Side-chain choices in a minibinder against a DUF2007 protein

The target is a bacterial DUF2007 domain-containing protein: MGEKWIVVASALPLEASLVKGLLESAGIPVRLRGEAIGRLYGLNLGPLGEVEVLVPEGKVDQAREILEEHGG

The starting design is an 87-residue minibinder: SRIVRQINDKHAEAVAVNKELKKAKTFAAKRKWIKRVIRVLQKELGAIYQLLRASDTEEGRRARRTLIRLIKILRRFDRILKKKMQQ

This is the structural model for those sequences.
């Protein structure tokens, strides 16, 4: 039975790719899930354009700390 | 409009440079491409600032917030790689 993968972010394709790179650089495995629909934000940012960023359940707290929105 | 086209063109350039970032195999190469993506996003942000001076819209403010967030992500990415290269 494989380790459970948890969504830690949902973002447009470029941001999701950068979040993946950031988390992987910190040693966290990452999977991207969802349809990659290239849209300029502000013109067409519907839910169909977002990509989910997933990490193993044992890395969720670490991932969220790295991504924290109220740091500093 | 020409400002909107410039924004779209710079965003497409950032996506293209990000493809090179994903291919990079060393920390030094990744950092080079990260800095390139940052420069392109900074140009896009400048164009968004011009757009907002001409027309202050929620869409424009959202785009500005998004670009600022992307640049912060890249700078943290670069800091992590810098630390790894010093080990």

Every structure and binding outcome described here is a computational prediction, not a measurement.

Would N8F tighten or loosen the starting design's grip on the target? Loosen it greatly, the prediction says. Asn8, in the binder's first helix, rests against the target's loop residue Leu40, and with phenylalanine there the binder has no reliable placement. A hydrophobic ring beside a leucine sounds reasonable, but it may need more room than the small amide it replaces.

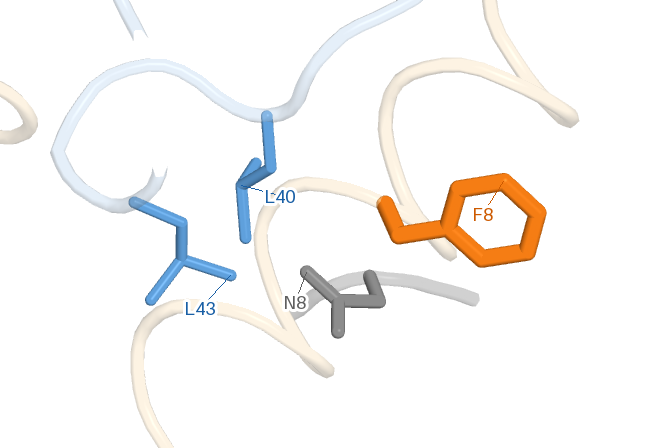
N8F laid onto the earlier design's pose, with the old side chain gray, the new one orange, and target Leu40 and Leu43 blue. Each close-up shows one of several predicted models, with close polar atoms joined by dashes; the text goes by what most predictions agree on, which may be fewer bonds.

What does E44W do to affinity for the target? It sharply reduces predicted affinity. Glu44, in the binder's second helix, only grazes target Tyr41, yet tryptophan leaves the binding arrangement uncertain. So faint a contact does not explain so large a loss.

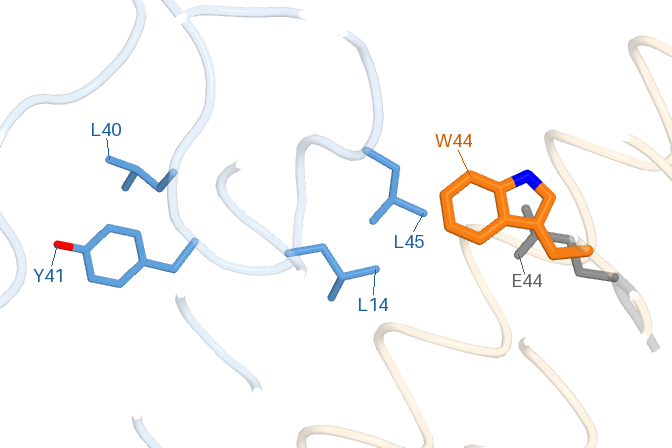
E44W with target Leu14, Leu40, Tyr41 and Leu45.

Would R76A hurt the binder's grip? No, it is predicted to improve it, and this variant becomes the current lead. In the binder's third helix, Arg76 lies against target Leu22. Alanine keeps that contact and adds target His70, although binder Lys84 loses its hydrogen bond to the backbone of target Ser25. A methyl group may let the helices sit together more comfortably than a long, charged chain does.

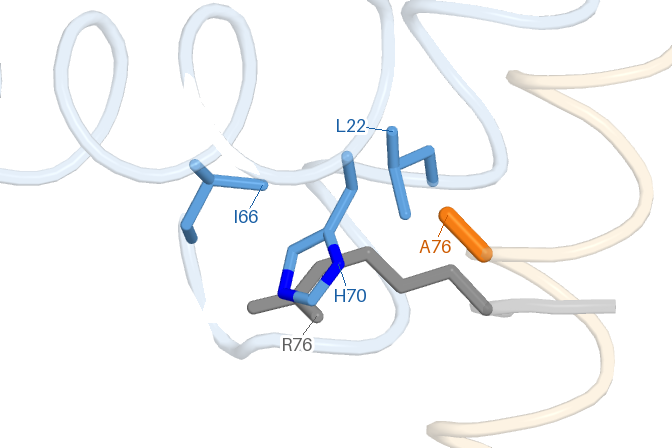
R76A with target Leu22, Ile66 and His70.

Is F77V predicted to improve on the current lead? No, it is a large step backward. The binder's Phe77, also in the third helix, covers Gly21, Leu22 and Ser25 on a target helix, while the valine variant finds no convincing fit. Glycine leaves an opening on a helix surface, and valine is probably too short to reach into it.

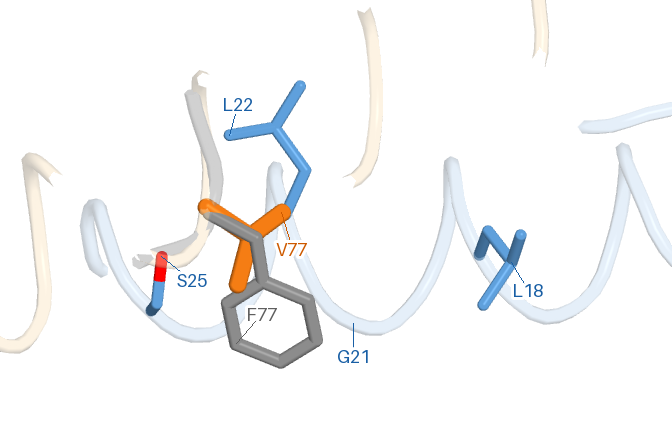
F77V laid onto the earlier design's pose, with target Leu18, Gly21, Leu22 and Ser25.

Would A76Y tighten or loosen the grip? Loosen it severely, as modelled. The binder's Ala76 fits against target Leu22 and His70, but with tyrosine no dependable complex emerges. Since alanine outperforms both arginine and tyrosine, space here seems limited.

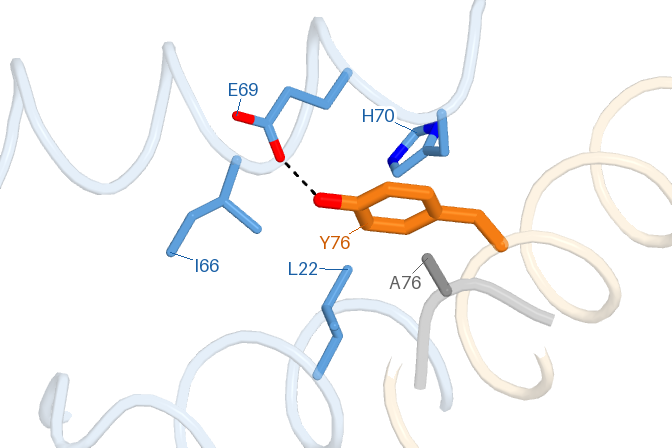
A76Y with target Leu22, Ile66, Glu69 and His70.

What does N18F do to affinity? Computed affinity falls steeply. Asn18, in the binder's first helix, touches target Leu14 and hydrogen-bonds to target Ser17. Phenylalanine cannot make that bond, and its loss, together with the added bulk, may be why the binder's position becomes uncertain.

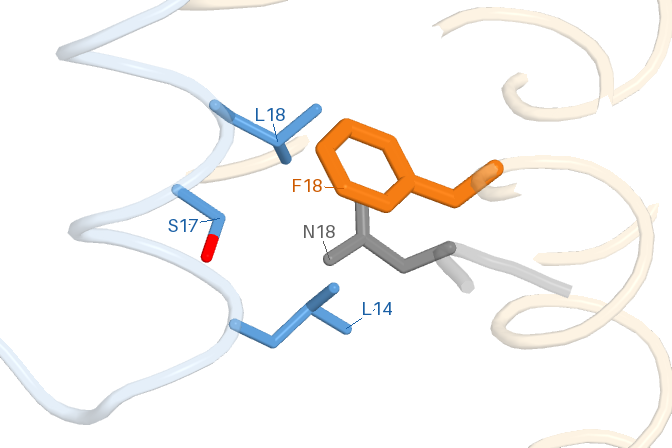
N18F with target Leu14, Ser17 and Leu18.

Would L74F hurt the grip? Yes, it is expected to weaken binding greatly. Leu74, in the binder's third helix, meets target Leu18, whereas the variant cannot be placed with confidence. Both side chains are hydrophobic, so the ring's size or shape is the likely problem.

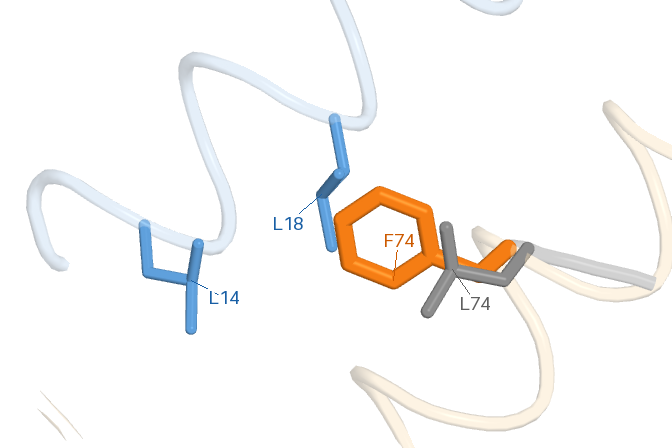
L74F laid onto the earlier design's pose, with target Leu14 and Leu18.

Is N8R an improvement on the current lead? No, it is a predicted step backward. In this lead, binder Asn8 only brushes target Tyr41, Gly42 and Leu43. Arginine holds no lasting contact, and a new one between binder His11 and target Leu40 does not compensate. The longer, charged chain apparently finds no partner.

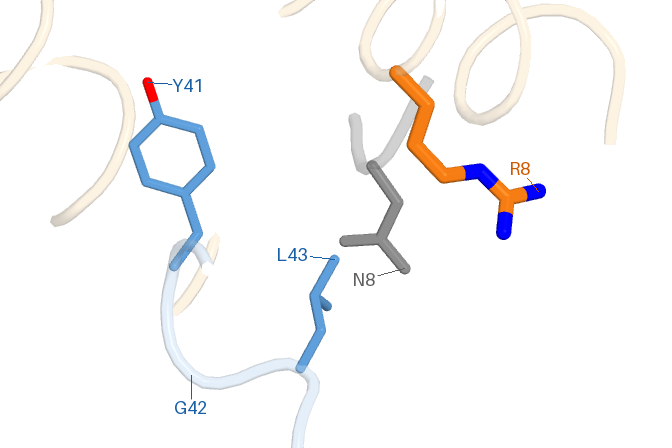
N8R with target Tyr41, Gly42 and Leu43.

Would N8F tighten or loosen the grip now that R76A is in place? Loosen it, again by a wide predicted margin. The light contacts of binder Asn8 with target Tyr41, Gly42 and Leu43 give way to an unresolved binding arrangement. The same result in two backgrounds suggests that the ring itself suits this position poorly.

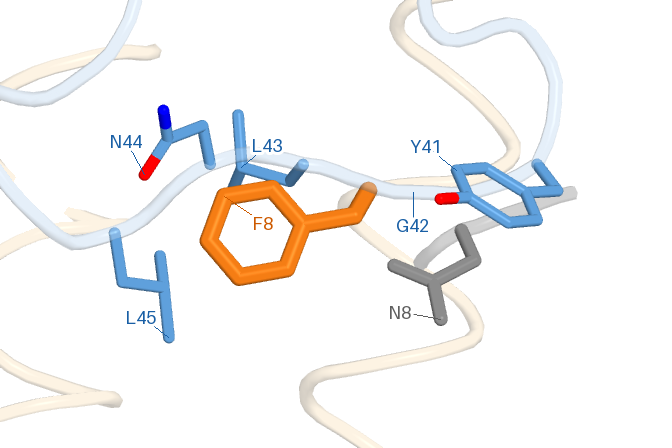
N8F laid onto the earlier design's pose, with target residues Tyr41 through Leu45.

What does A14M do to affinity? It greatly reduces it in the prediction. Ala14, in the binder's first helix, scarcely reaches target Leu14, and methionine yields no trustworthy complex. A light contact need not mean that there is a cavity to fill, and the longer chain may simply crowd its neighbours.

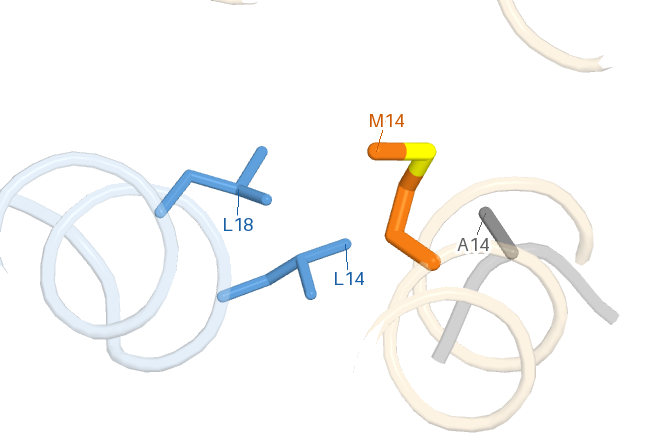
A14M with target Leu14 and Leu18.

Would H11I hurt the grip? Yes, modelled binding is much weaker. His11, in the binder's first helix, makes only glancing contact with target Leu14 in this lead, yet isoleucine leaves the binder without a clear placement. The contacts do not reveal why.

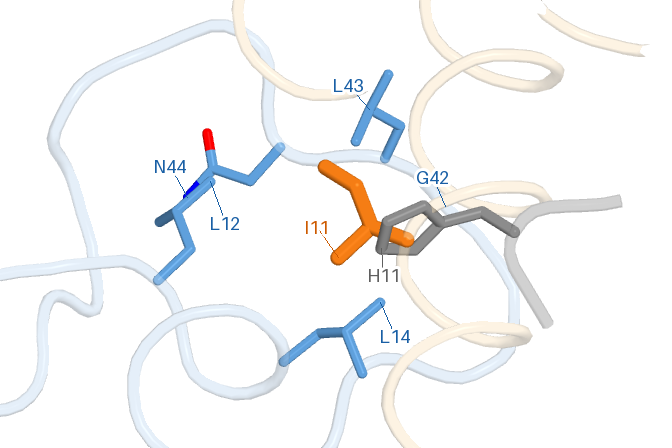
H11I laid onto the earlier design's pose, with target Leu12, Leu14, Gly42, Leu43 and Asn44.

Is L70M predicted to improve on the current lead? Yes, it is an improvement, and it joins R76A in the lead. In the binder's third helix, leucine and methionine both press against target Leu14, Glu15 and Leu18. With the partners unchanged, one plausible inference is that methionine's flexible, unbranched chain follows the same surface more closely.

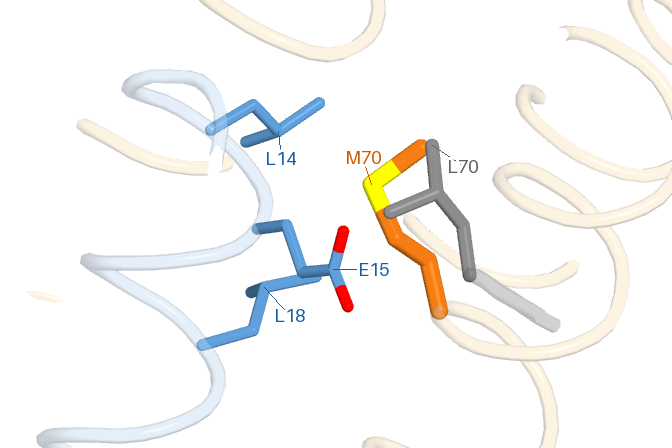
L70M with target Leu14, Glu15 and Leu18.

Would E59D tighten or loosen the grip? Likely neither: predicted binding is about the same, and the lead keeps Glu59. Neither acid makes sustained contact with the target from this spot in the binder's third helix, so shortening the chain seems to matter little.

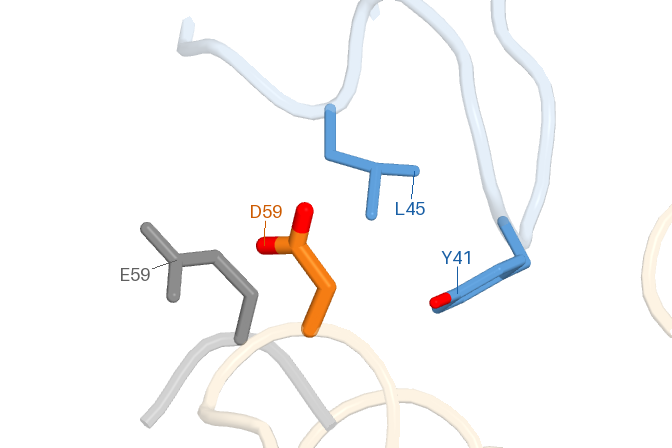
E59D with target Tyr41 and Leu45.

What does L41W do to affinity? Expected affinity drops a long way. The binder's Leu41, in the second helix, just skims target Leu14, and the tryptophan variant has no well-defined fit. The large ring might disturb the interface or the packing of the binder's own helices.

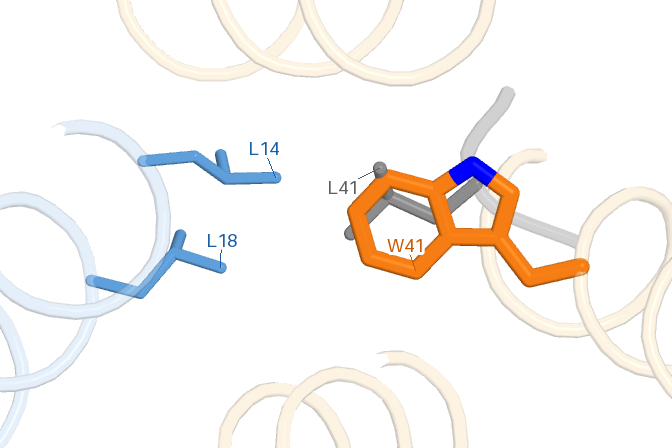
L41W with target Leu14 and Leu18.

Would F77R hurt the grip? No, the computed grip improves, and the mutation is carried forward with R76A and L70M. Binder Phe77 lies across target Gly21, Leu22 and Ser25. Arginine still rests on Gly21 and Leu22, and it adds hydrogen bonds to the Gly21 backbone and to Ser25. It appears to supply the reach that valine lacks, along with polar bonds that phenylalanine cannot offer.

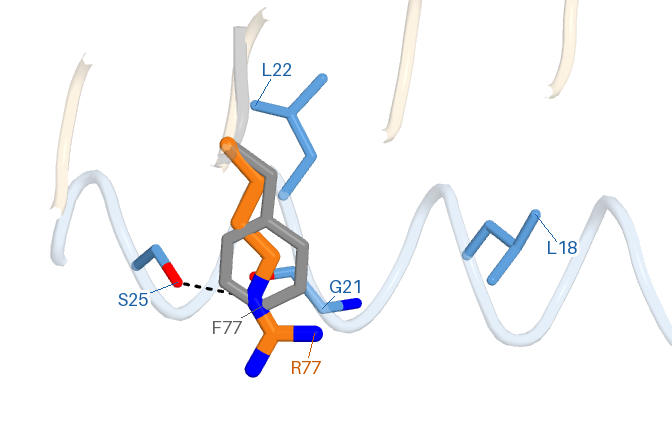
F77R with target Leu18, Gly21, Leu22 and Ser25.

Is E44D an improvement on the current lead? No, this round brings a large predicted setback. Neither Glu44 nor Asp44 in the binder engages the target consistently, though binder Arg69 loses its contact with target Gly71. Since tryptophan also fares badly here, glutamate may support the binder's own structure, but the contacts leave the cause open.

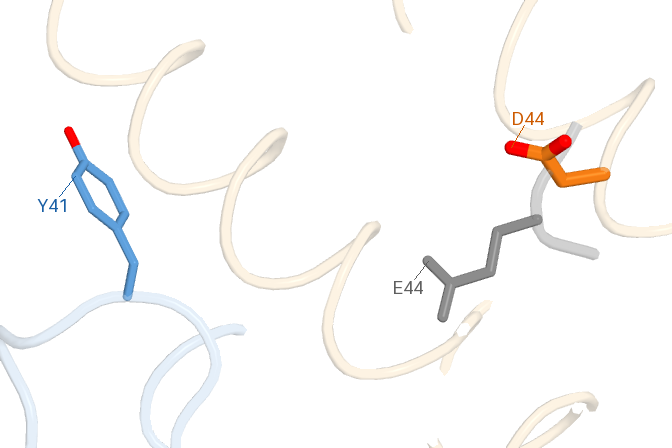
E44D with target Tyr41.

Would N8L tighten or loosen the grip? Loosen it, by prediction. In the current lead, binder Asn8 sits against target Leu40. Leucine keeps no stable contact, although binder Thr66 picks up target Tyr41. With phenylalanine, arginine and leucine all falling behind, a small polar side chain seems best suited to this position.

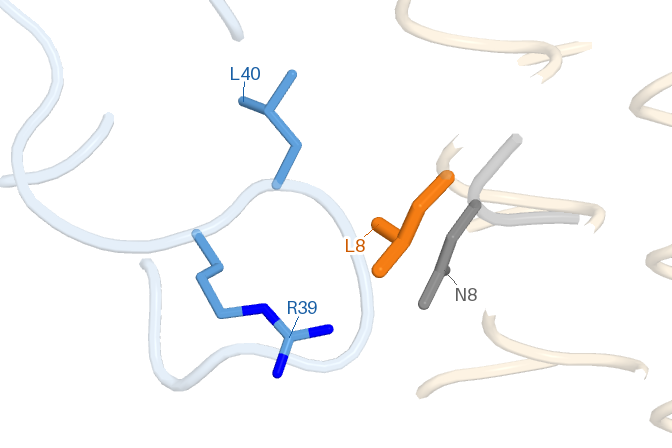
N8L with target Arg39 and Leu40.

What does R79T do to affinity? It leaves predicted affinity about where it is, and the mutation is not kept. Arg79, in the binder's third helix, hydrogen-bonds to target His70, while threonine has no regular target partner. That bond seems to add little, perhaps because water competes for it.

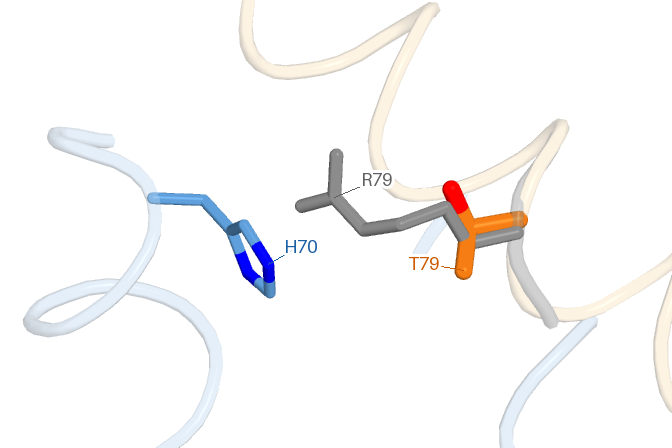
R79T with target His70.

Would R62T hurt the grip? No, binding is expected to hold steady, and the lead stays as it is. Arg62, in the binder's third helix, leans on target Leu45, and threonine gives up that contact. Elsewhere, binder Ala63 gains target Leu40 while binder Arg69 loses target Gly71, so the changes may roughly cancel.

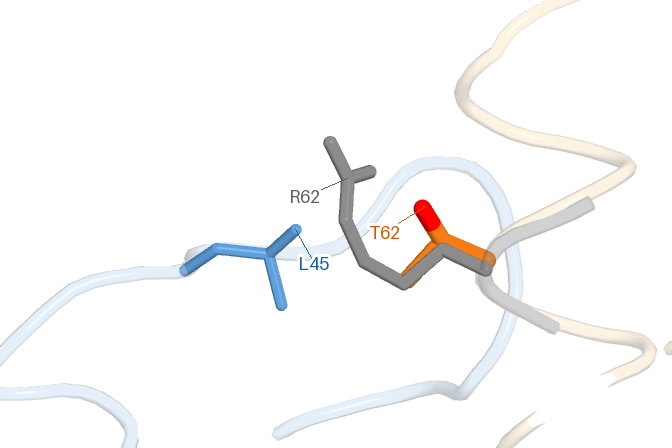
R62T with target Leu45.

The best design of the series carries L70M, R76A and F77R. It ranks far above the start, with a confidently predicted interface, and has this sequence: SRIVRQINDKHAEAVAVNKELKKAKTFAAKRKWIKRVIRVLQKELGAIYQLLRASDTEEGRRARRTLIRMIKILRARDRILKKKMQQ

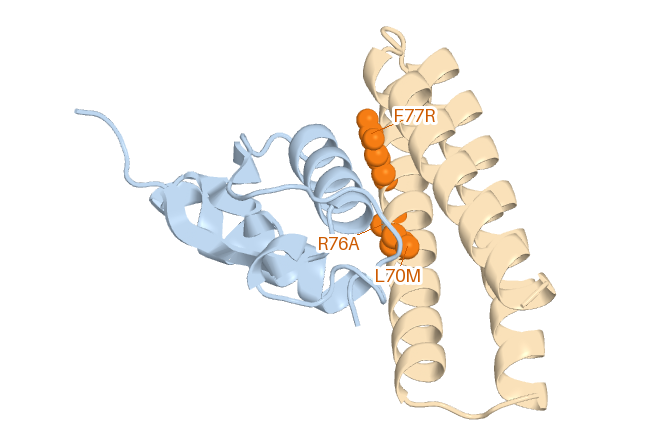
The whole final complex, with the target pale blue, the binder pale orange, and the side chains changed by L70M, R76A and F77R as orange spheres.

So what does this target want from a binder? The predictions favor a helix laid along the target's hydrophobic strip of Leu14, Leu18 and Leu22, with polar partners at its edges. On the binder, that means flexible methionine at 70, leucine at 74, small alanine at 76, and a long hydrogen-bond donor, arginine, at 77 to reach target Gly21 and Ser25. From the binder's first helix, they favor Asn8 beside target Leu40 and Asn18 bonded to target Ser17.

The modelled interface also includes binder Arg69 in a salt bridge with target Glu15, binder Ile73 on target Leu18, Val19 and Leu22, binder Ile80 on target Ser25 and Ala26, and binder Lys84 once again bonded to the Ser25 backbone. No round tests those positions. Binder positions 59, 62 and 79 each tolerate the one substitution tried.

The predictions disfavor added bulk at binder positions 8, 14, 18, 41, 74 and 76, a short side chain at 77, and the tested replacements of His11 and Glu44, little as those two touch the target in the later leads. Above all, they discourage adding aromatic rings just because the target surface is hydrophobic: every one introduced here ranks far worse.